The target is a pyridoxamine 5'-phosphate oxidase N-terminal domain-containing protein from Cyanophyceae.

Target sequence: MPKLSSEKLHQLYHDFTKQFKSVVLATTSEIGEPQASYAPCVMDKARNIYVFVSGLSAHTQNLTTTGKVSALFVQDESQTTQMFARQRLSYSCTASLLERDSELWQAIAQQFEARFGSIVELMIGLPDFRIFQLRPHSGRFVLGFGAAYDIDPNDLSQLIDRKEDNDQTEGG

Starting nanobody binder, numbered sequentially along the chain: DVQLQESGGGLVQAGGSLRLSCAASGSIFSLNSMGWWRQAPGKEREFVARITSSGRIYLADSVKGRFTISIDSAENTLALQMNRLKPEDTAVYYCFATRNDTYWGQGTQVTVSS

Backbone model:
């Protein structure tokens, strides 16, 4: 494949998450039992991910007790031509509960209402619903074969240009 | 798109009252929520109040007991009644509304003199 310009690559990275209203979560219990799940989400300009979750769910227990999660955005199968090269973005994150009625909570609740409509108003009024902030500290963005990039841990808006990594096909 | 226009700002002595209004271009009943944020010079925007489509009200701790948010359905406006004003309430007050996005008014200045 021809190598993408840095500007075009970063534009694709920045735009990738815009197609998603939810994120896949990988959490673990305190004893290390893995859990796959998903949650509706919004993102801020610093690329923090906010998830709206029920306090009754296993992933909420795991977020609370471990403070750790891997967040995955994966292109829909119907839009994927080659399944071995499916486009995706993952972040390793620290998770923190938003204090209910704090300024940050109000700003994020407002974004959820704008994105998801009146269903949010019903659910956010239930005392067991929570918003977690997922703060990325590392990640990986895959566009296809030979196009896999690490996220810069010092600037989440930037990808690391590693020629050796991009000279080899991404392993599934 | 939702167009929003604030009015009712001005200069008031500490301890006084002001009533802000926010007119919306479409029916306020088609919105998910409406509310107010404010920004004092040199500071970040600060949450003030929000009212949802079901009538649930959220108020910042700094304004509880002094500010009341309400909807006037006949005038199709959002109101913020501000009582017992303090100099620290001095700010530009921005109306917002949510539907498929967050929409903002241009802001109205409130100045509270000591």
């Amino acid at each position: 494949m021809p190598k993408l310009s840095s500007e075009k690559l970063h534009q694709l990275y920045h735009d990738f998450t815009k197609q998603f209203k939810s994120v896949v979560l990988a959490t673990t219990s305190e004893i290390g039992e893995p859990q796959a799940s998903y949650a509706p989400c919004v993102m801020d300009k610093a690329r923090n991910i906010y998830v709206f979750v029920s306090g009754l769910s296993a992933h909420t227990q795991n977020l609370t007790t471990t403070g750790k999660v891997s967040a995955l955005f994966v292109q829909d199968e119907s839009q994927t031509t080659q399944m071995f090269a499916r486009q995706r973005l993952s972040y390793s994150c620290t998770a923190s509960l938003l204090e209910r009625d704090s300024e940050l909570w109000q700003a994020i609740a407002q974004q959820f209402e704008a994105r998801f409509g009146s269903i949010v108003e019903l659910m956010i009024g239930l005392p067991d619903f929570r918003i977690f902030q997922l703060r990325p500290h590392s990640g990986r963005f895959v566009l296809g074969f030979g196009a896999a990039y690490d996220i810069d841990p010092n600037d989440l808006s930037q990808l690391i240009d590693r020629k050796e990594d991009n000279d080899q096909t991404e392993g599934g | 798109d939702v167009q929003l226009q604030e009015s009712g700002g001005g200069l008031v002595q500490a301890g006084g009252s002001l009533r802000l209004s926010c007119a919306a271009s479409g029916s306020i009943f088609s919105l998910n929520s409406m509310g107010w944020w404010r920004q004092a010079p040199g500071k970040e925007r600060e949450f003030v109040a929000r009212i949802t489509s079901s009538g649930r009200i959220y108020l910042a701790d700094s304004v509880k007991g002094r500010f009341t948010i309400s909807i006037d359905s006949a005038e199709n406006t959002l109101a913020l009644q501000m009582n017992r004003l303090k100099p620290e309430d001095t700010a530009v007050y921005y109306c917002f509304a949510t539907r498929n996005d967050t929409y903002w008014g241009q802001g109205t200045q409130v100045t509270v003199s000591s």

All structures here are computed rather than measured, so every effect on binding is a prediction.

## Variant 1: Phe96 and Thr102

Changing binder phenylalanine 96 to glycine and threonine 102 to serine, both in CDR3, puts the variant far behind the starting design in the prediction. Phe96 originally rests against target Gln110, while Thr102 grazes Gln110 and Ala114. The variant cannot be placed reliably on the target. Losing the ring plausibly leaves a gap, but the two edits cannot be separated.

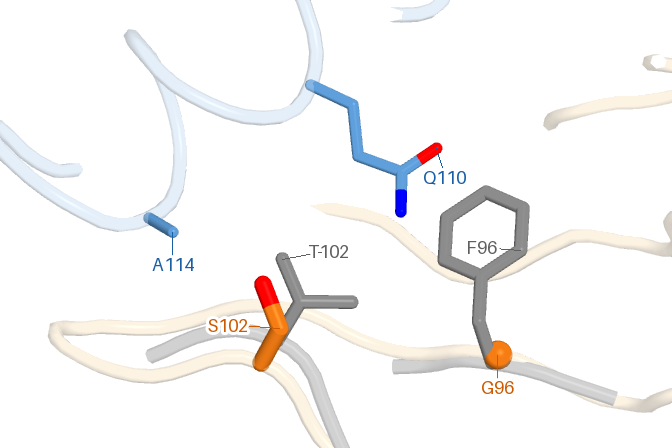
Binder Phe96 to glycine and Thr102 to serine, overlaid on the earlier pose near Gln110 and Ala114, with old side chains gray, new ones orange and target residues blue. Here and below, any dashes link polar atoms that lie close in one sampled model; the text goes by what most predictions agree on, which may be fewer bonds.

## Variant 2: Arg50 and Arg99

With arginine 50 to leucine in CDR2 and arginine 99 to threonine in CDR3, the binder underperforms badly in silico. In the current lead, still the starting design, Arg50 hydrogen-bonds to target Gln106 and forms a salt bridge with Glu113. Leucine can do neither, which may explain why no dependable pose emerges. Arg99 only brushes target Glu113 and Ala114, though its edit could also contribute.

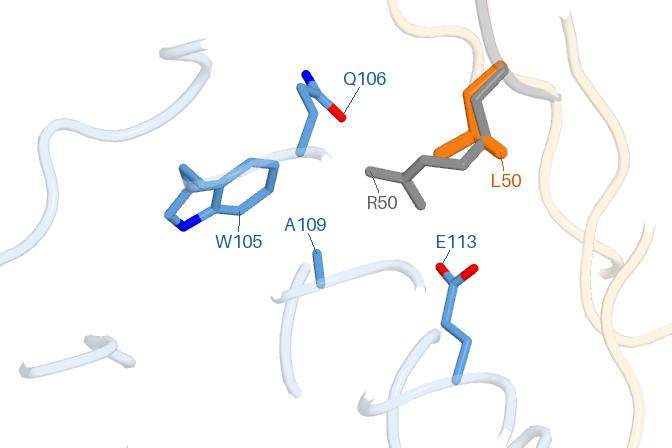
Binder Arg50 to leucine, overlaid on the earlier pose beside target Trp105, Gln106, Ala109 and Glu113.

## Variant 3: Phe96

Phenylalanine 96 to tyrosine, alone, comes out far behind in the prediction. The original ring lies against target Gln110, and with a hydroxyl added the binder's placement becomes uncertain. The contacts do not explain so large an effect.

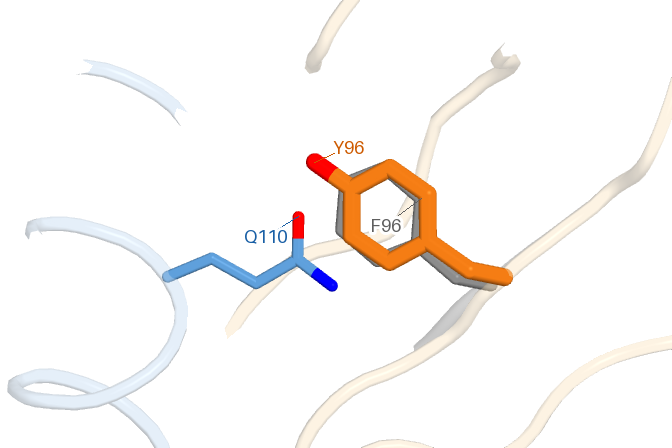
Binder Phe96 to tyrosine beside target Gln110.

## Variant 4: Arg99

Arginine 99 to lysine leaves the binder about level with the current lead in silico. Both side chains are long and positive, and both make only glancing contact with target Glu113 and Ala114, so little changes at the interface.

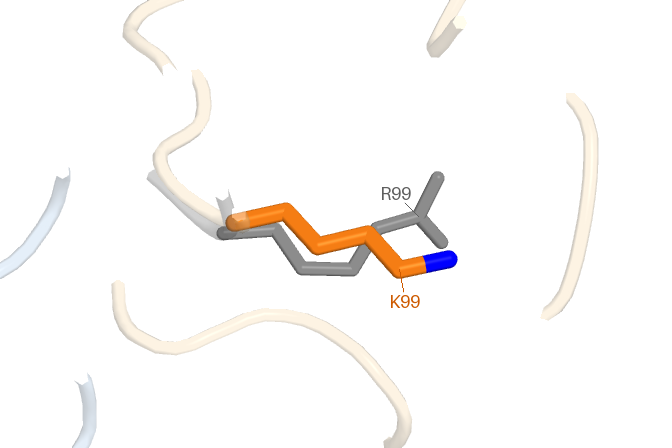
Binder Arg99 to lysine, with no target residue near enough to draw.

## Variant 5: Arg99

Arginine 99 to leucine underperforms in silico. The faint contact with target Glu113 and Ala114 gives way to an uncertain pose. Since lysine is tolerated, a positive or polar side chain may help here, perhaps by complementing the acidic target surface from a distance.

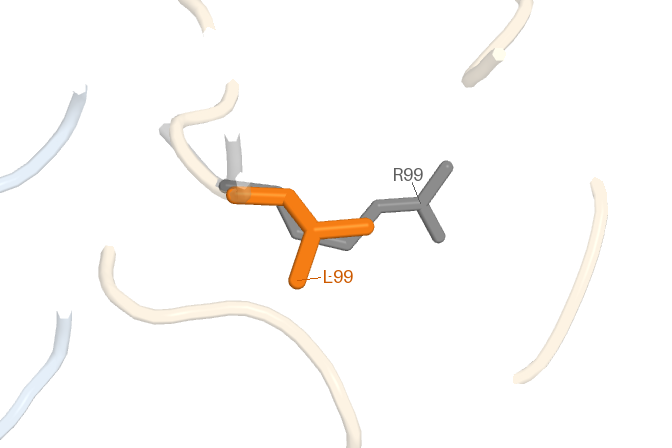
Binder Arg99 to leucine, with no target residue within drawing range.

## Variant 6: Thr98

Threonine 98 to serine, in CDR3, makes no appreciable difference to the prediction. Either residue sits against target Ala114, suggesting that threonine's extra methyl group is dispensable. No edit has yet been kept.

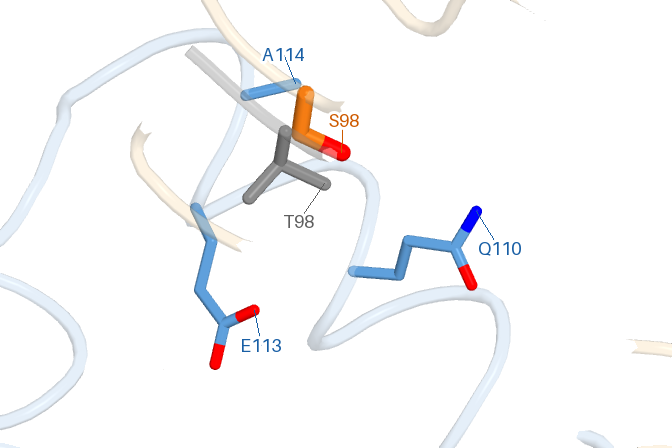
Binder Thr98 to serine near target Gln110, Glu113 and Ala114.

## Variant 7: Ser53

With serine 53 to arginine in CDR2, the variant outperforms the starting design in silico and becomes the current lead. Serine just reaches target Glu121, whereas arginine lightly touches both Ser118 and Glu121. Nearby, binder Arg56 gains packing against target Gly125. The direct contact is slight, so the benefit may come from positive charge near the glutamate or from a small resettling of the loop.

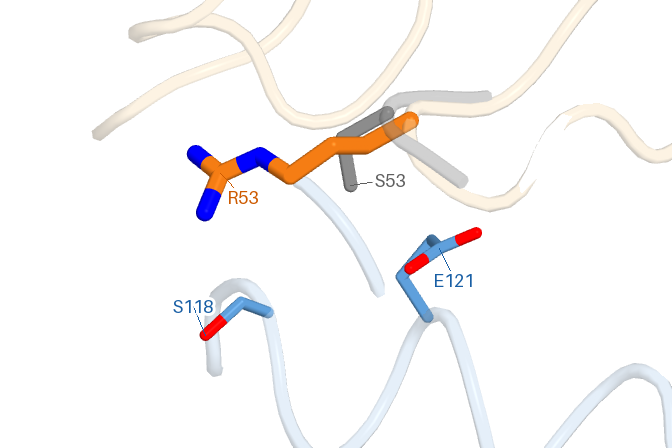
Binder Ser53 to arginine beside target Ser118 and Glu121.

## Variant 8: Asn32 and Thr98

Pairing asparagine 32 to arginine in CDR1 with threonine 98 to alanine leaves the binder far behind in the prediction. In the current lead, Asn32 hydrogen-bonds to the backbone of target Glu113 and Ser118 and lies against Gly117, while Thr98 meets Ala114. The variant has no trustworthy pose. Arginine may be too long for a site so close to the target backbone, although neither edit is isolated.

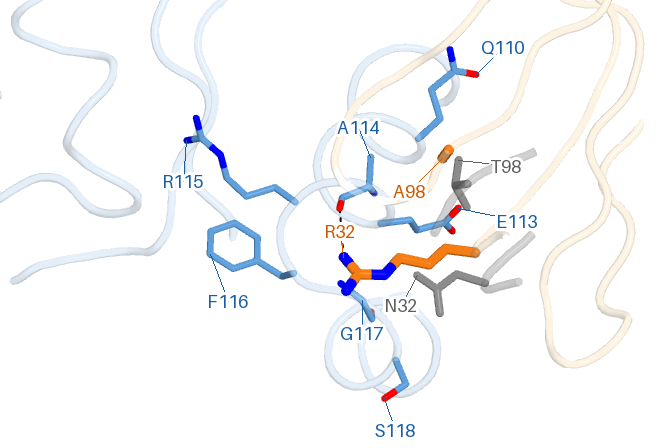
Binder Asn32 to arginine and Thr98 to alanine near target Gln110 and the stretch from Glu113 to Ser118.

## Variant 9: Ser54 and Tyr58

Serine 54 to glutamine and tyrosine 58 to glutamine, both in CDR2, together underperform by a wide margin in silico. Ser54 normally hydrogen-bonds to target Glu121 through both backbone and side chain, and Tyr58 leans on target Trp105 and Gln106. The modelled placement is now unreliable. Glutamine may overshoot the short serine bond, and it lacks tyrosine's flat aromatic face, so either edit could be responsible.

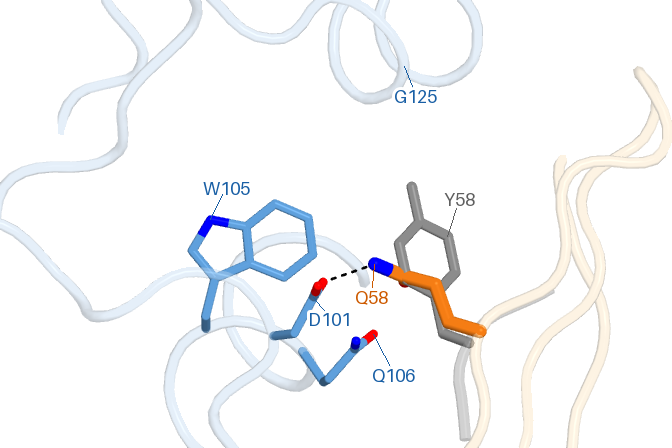
Binder Tyr58 to glutamine near target Asp101, Trp105, Gln106 and Gly125.

## Variant 10: Tyr58 and Asn100

The prediction puts tyrosine 58 to valine, combined with asparagine 100 to phenylalanine in CDR3, far behind the current lead. Valine is probably too short to replace the ring against target Trp105 and Gln106, and phenylalanine adds bulk where Asn100 only skims target Ala114. No convincing pose results. Both variants lacking Tyr58 fare poorly, but each carries a second edit.

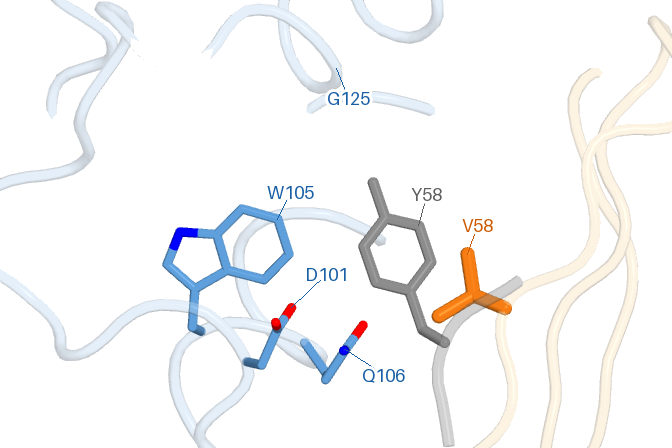
Binder Tyr58 to valine near target Asp101, Trp105, Gln106 and Gly125.

## Variant 11: Phe96

Phenylalanine 96 to tyrosine, now with Arg53 present, again underperforms heavily in silico. Where phenylalanine packs against target Gln110, tyrosine leaves the pose unresolved. Arg53 evidently does not make the hydroxyl acceptable.

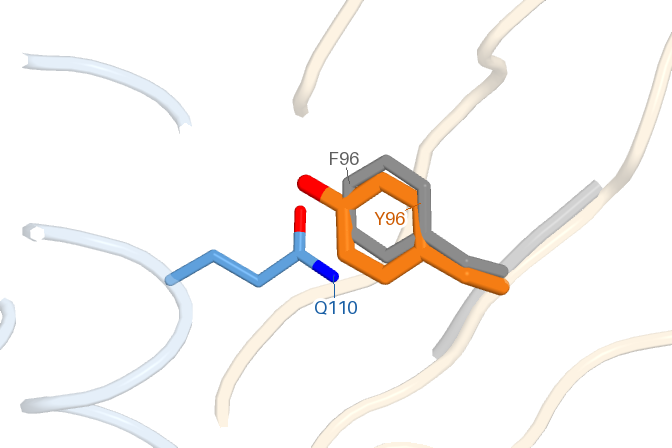
Binder Phe96 to tyrosine, in the Arg53 background, beside target Gln110.

## Variant 12: Thr102

Threonine 102 to alanine comes out far behind in the prediction. Thr102 scarcely contacts target Gln110 and Ala114, yet the variant loses a well-defined pose. Those contacts hardly account for the result, and threonine may instead support the shape of CDR3.

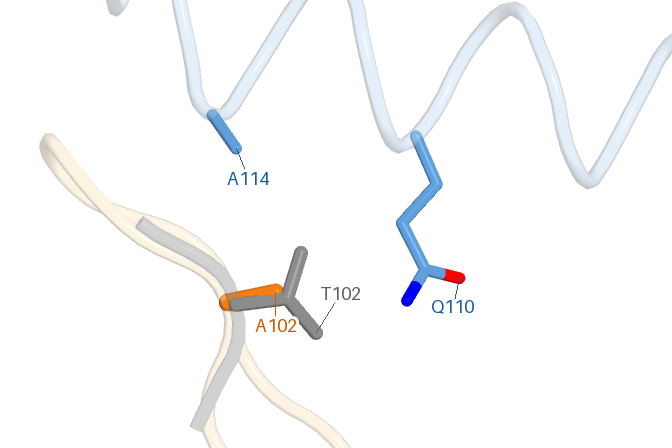
Binder Thr102 to alanine near target Gln110 and Ala114.

## Variant 13: Arg53 and Thr102

Reverting arginine 53 to serine while changing threonine 102 to isoleucine gives a variant that strongly underperforms in silico. Ser53 retains only a light touch on target Glu121, while Ile102 now packs against target Gln110 and Gln111. Binder Arg50 also gains packing on Gln110, and binder Arg56 trades its contact with target Gly125 for a hydrogen bond to the Glu121 backbone. Added contacts therefore need not improve a design. The reversion undoes a helpful edit, so isoleucine's share of the loss is unknown.

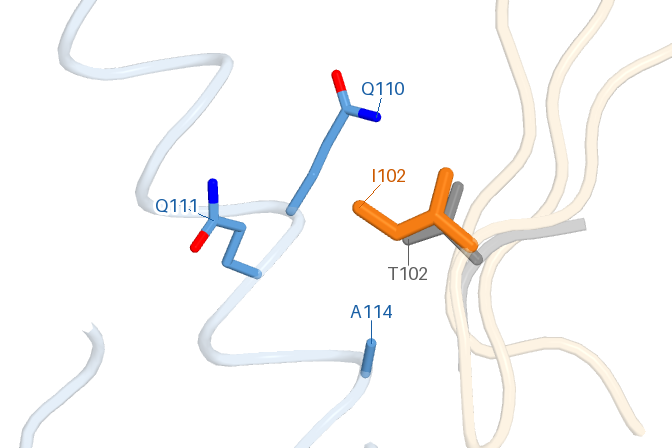
Binder Thr102 to isoleucine near target Gln110, Gln111 and Ala114.

## Variant 14: Asn32

Asparagine 32 to valine comes out ahead in the prediction and joins Arg53 in the current lead. The hydrogen bonds to the backbone of target Glu113 and Ser118 disappear, and valine instead nestles against Glu113, Gly117 and Glu121. Glycine leaves room for close approach, and glutamates have nonpolar stems. A compact hydrophobic group may fill this spot without the cost of stripping water from an amide.

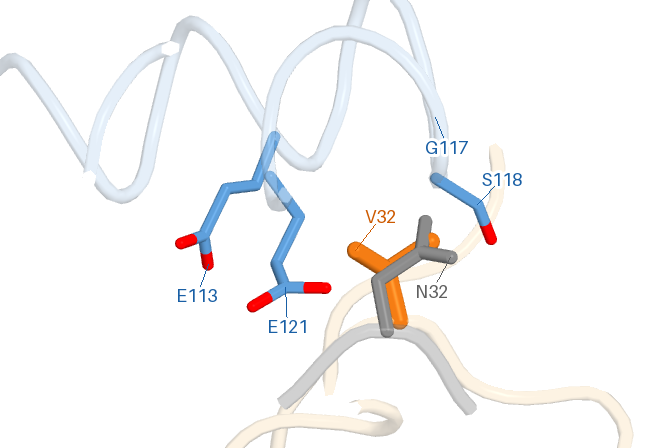
Binder Asn32 to valine among target Glu113, Gly117, Ser118 and Glu121.

## Variant 15: Arg50

After arginine 50 to glutamine, the binder falls far behind in the prediction. The hydrogen bond to target Gln106 and the salt bridge with Glu113 are lost. The binder adopts a different pose, in which Gln50 bonds to the backbone of target Leu122 and rests on Leu126. This single edit suggests that arginine's charge and reach anchor the original orientation.

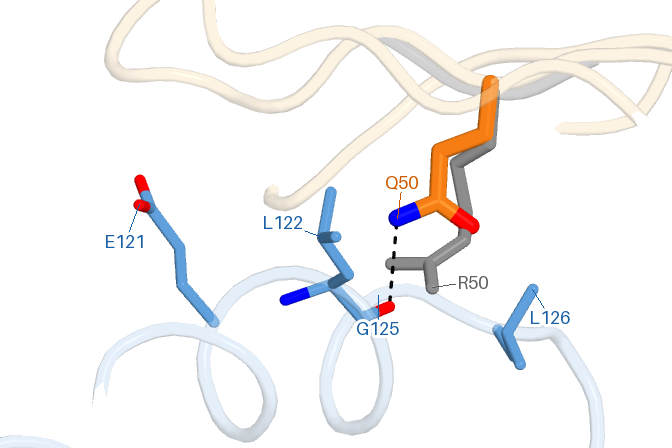
Binder Arg50 to glutamine, with the old binder overlaid on the new pose, near target Glu121, Leu122, Gly125 and Leu126.

## Variant 16: Arg56 and Asp101

Arginine 56 to threonine in CDR2, together with aspartate 101 to isoleucine in CDR3, underperforms severely in silico. Arg56 reaches target Gly125, whereas the shorter threonine makes no persistent contact. Binder position 101 only grazes target Ala114 in either form. In the framework, binder Trp37 loses its packing on target Glu103, and binder Glu46 comes close to that same negative residue. Lost packing and charge repulsion could both contribute, but neither edit can be singled out.

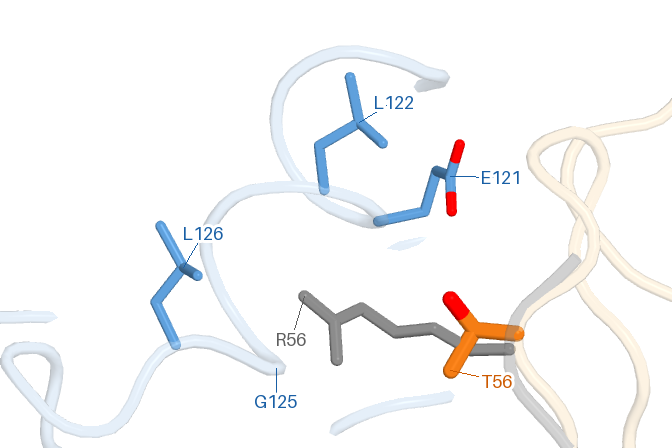
Binder Arg56 to threonine near target Glu121, Leu122, Gly125 and Leu126.

## Variant 17: Thr98

Threonine 98 to isoleucine finishes far behind the current lead in the prediction. Threonine packs on target Ala114 alone, while isoleucine also presses against Gln110 and Glu113. Given that serine is tolerated, the larger side chain probably crowds the target helix.

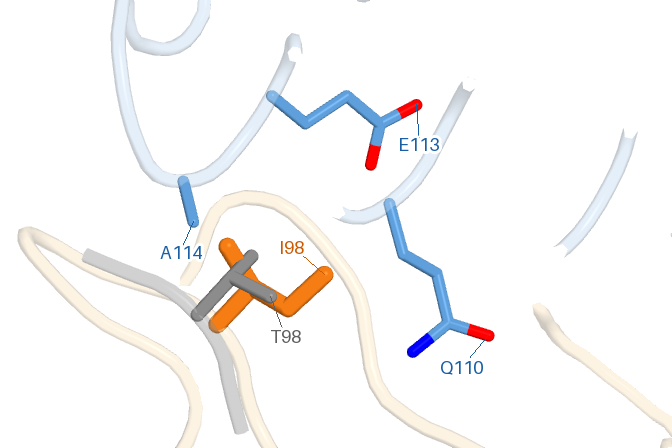
Binder Thr98 to isoleucine against target Gln110, Glu113 and Ala114.

## Variant 18: Phe96 and Thr98

Combining phenylalanine 96 to tyrosine with threonine 98 to alanine outperforms the current lead in silico, and both edits are kept. Tyr96 preserves the packing on target Gln110, Ala98 preserves that on Ala114, and binder Ser54 gains a backbone hydrogen bond to target Glu121. Tyrosine alone fared poorly twice, so the smaller residue at 98 may make room for it. However, Val32 was absent from those variants and alanine is never tested alone, so this coupling remains an inference.

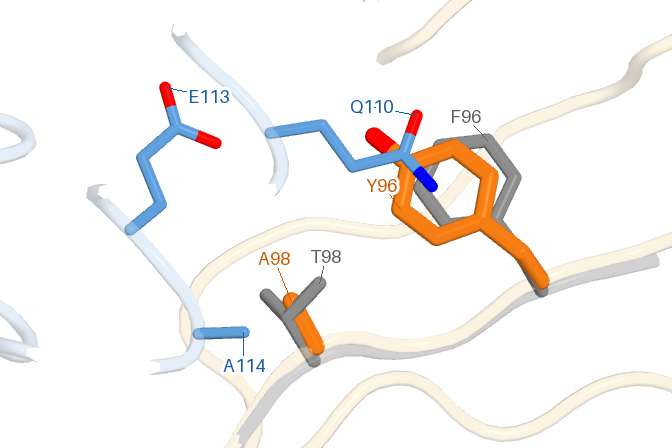
Binder Phe96 to tyrosine and Thr98 to alanine near target Gln110, Glu113 and Ala114.

## What the predictions favor

The best design is variant 18, carrying Val32, Arg53, Tyr96 and Ala98. It comes out far ahead of the starting design in the prediction, with a confidently modelled interface.

Final sequence: DVQLQESGGGLVQAGGSLRLSCAASGSIFSLVSMGWWRQAPGKEREFVARITRSGRIYLADSVKGRFTISIDSAENTLALQMNRLKPEDTAVYYCYAARNDTYWGQGTQVTVSS

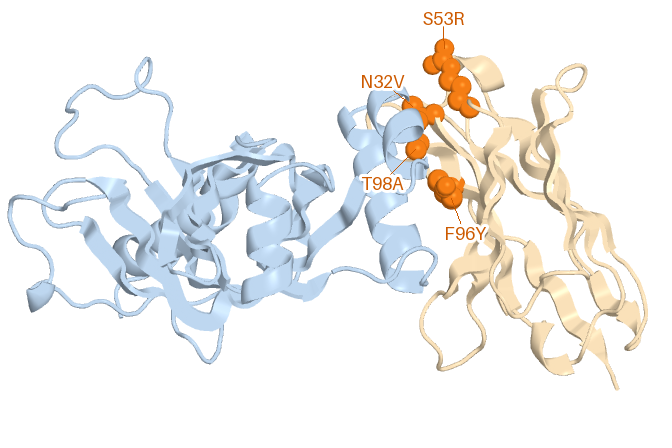
The whole final complex, with the target pale blue, the binder pale orange and side chains that differ from the start as orange spheres.

The target presents a largely helical surface bearing Glu103, Glu113 and Glu121, and the predictions favor meeting it with positive charge and hydrogen-bond donors. Binder Arg50 links Gln106 and Glu113, and Ser33 also bonds to Glu113. Binder Thr52, Ser54 and Arg56 converge on Glu121, with Arg56 now forming a salt bridge, while Arg53 hydrogen-bonds to target Ser118.

Aromatic binder residues supply much of the packing: Trp37 on target Glu103 and Ala107, Phe47 on Glu103 and Gln106, Tyr58 on Trp105 and Gln106, and Tyr96 on Gln110. Trp37 and Phe47 are never varied, so only their contacts argue for them. Tight spots favor compact side chains, with valine at binder position 32 against target Gly117 and a small residue at 98 against Ala114.

The predictions argue against removing Arg50, adding bulk at 98, or introducing Tyr96 without the accompanying edits. More tentatively, they discourage shortening Arg56 or Tyr58. Even the binder's lightly touching positions deserve care, since 99 favors arginine or lysine over leucine, and every variant replacing Thr102 falls far behind.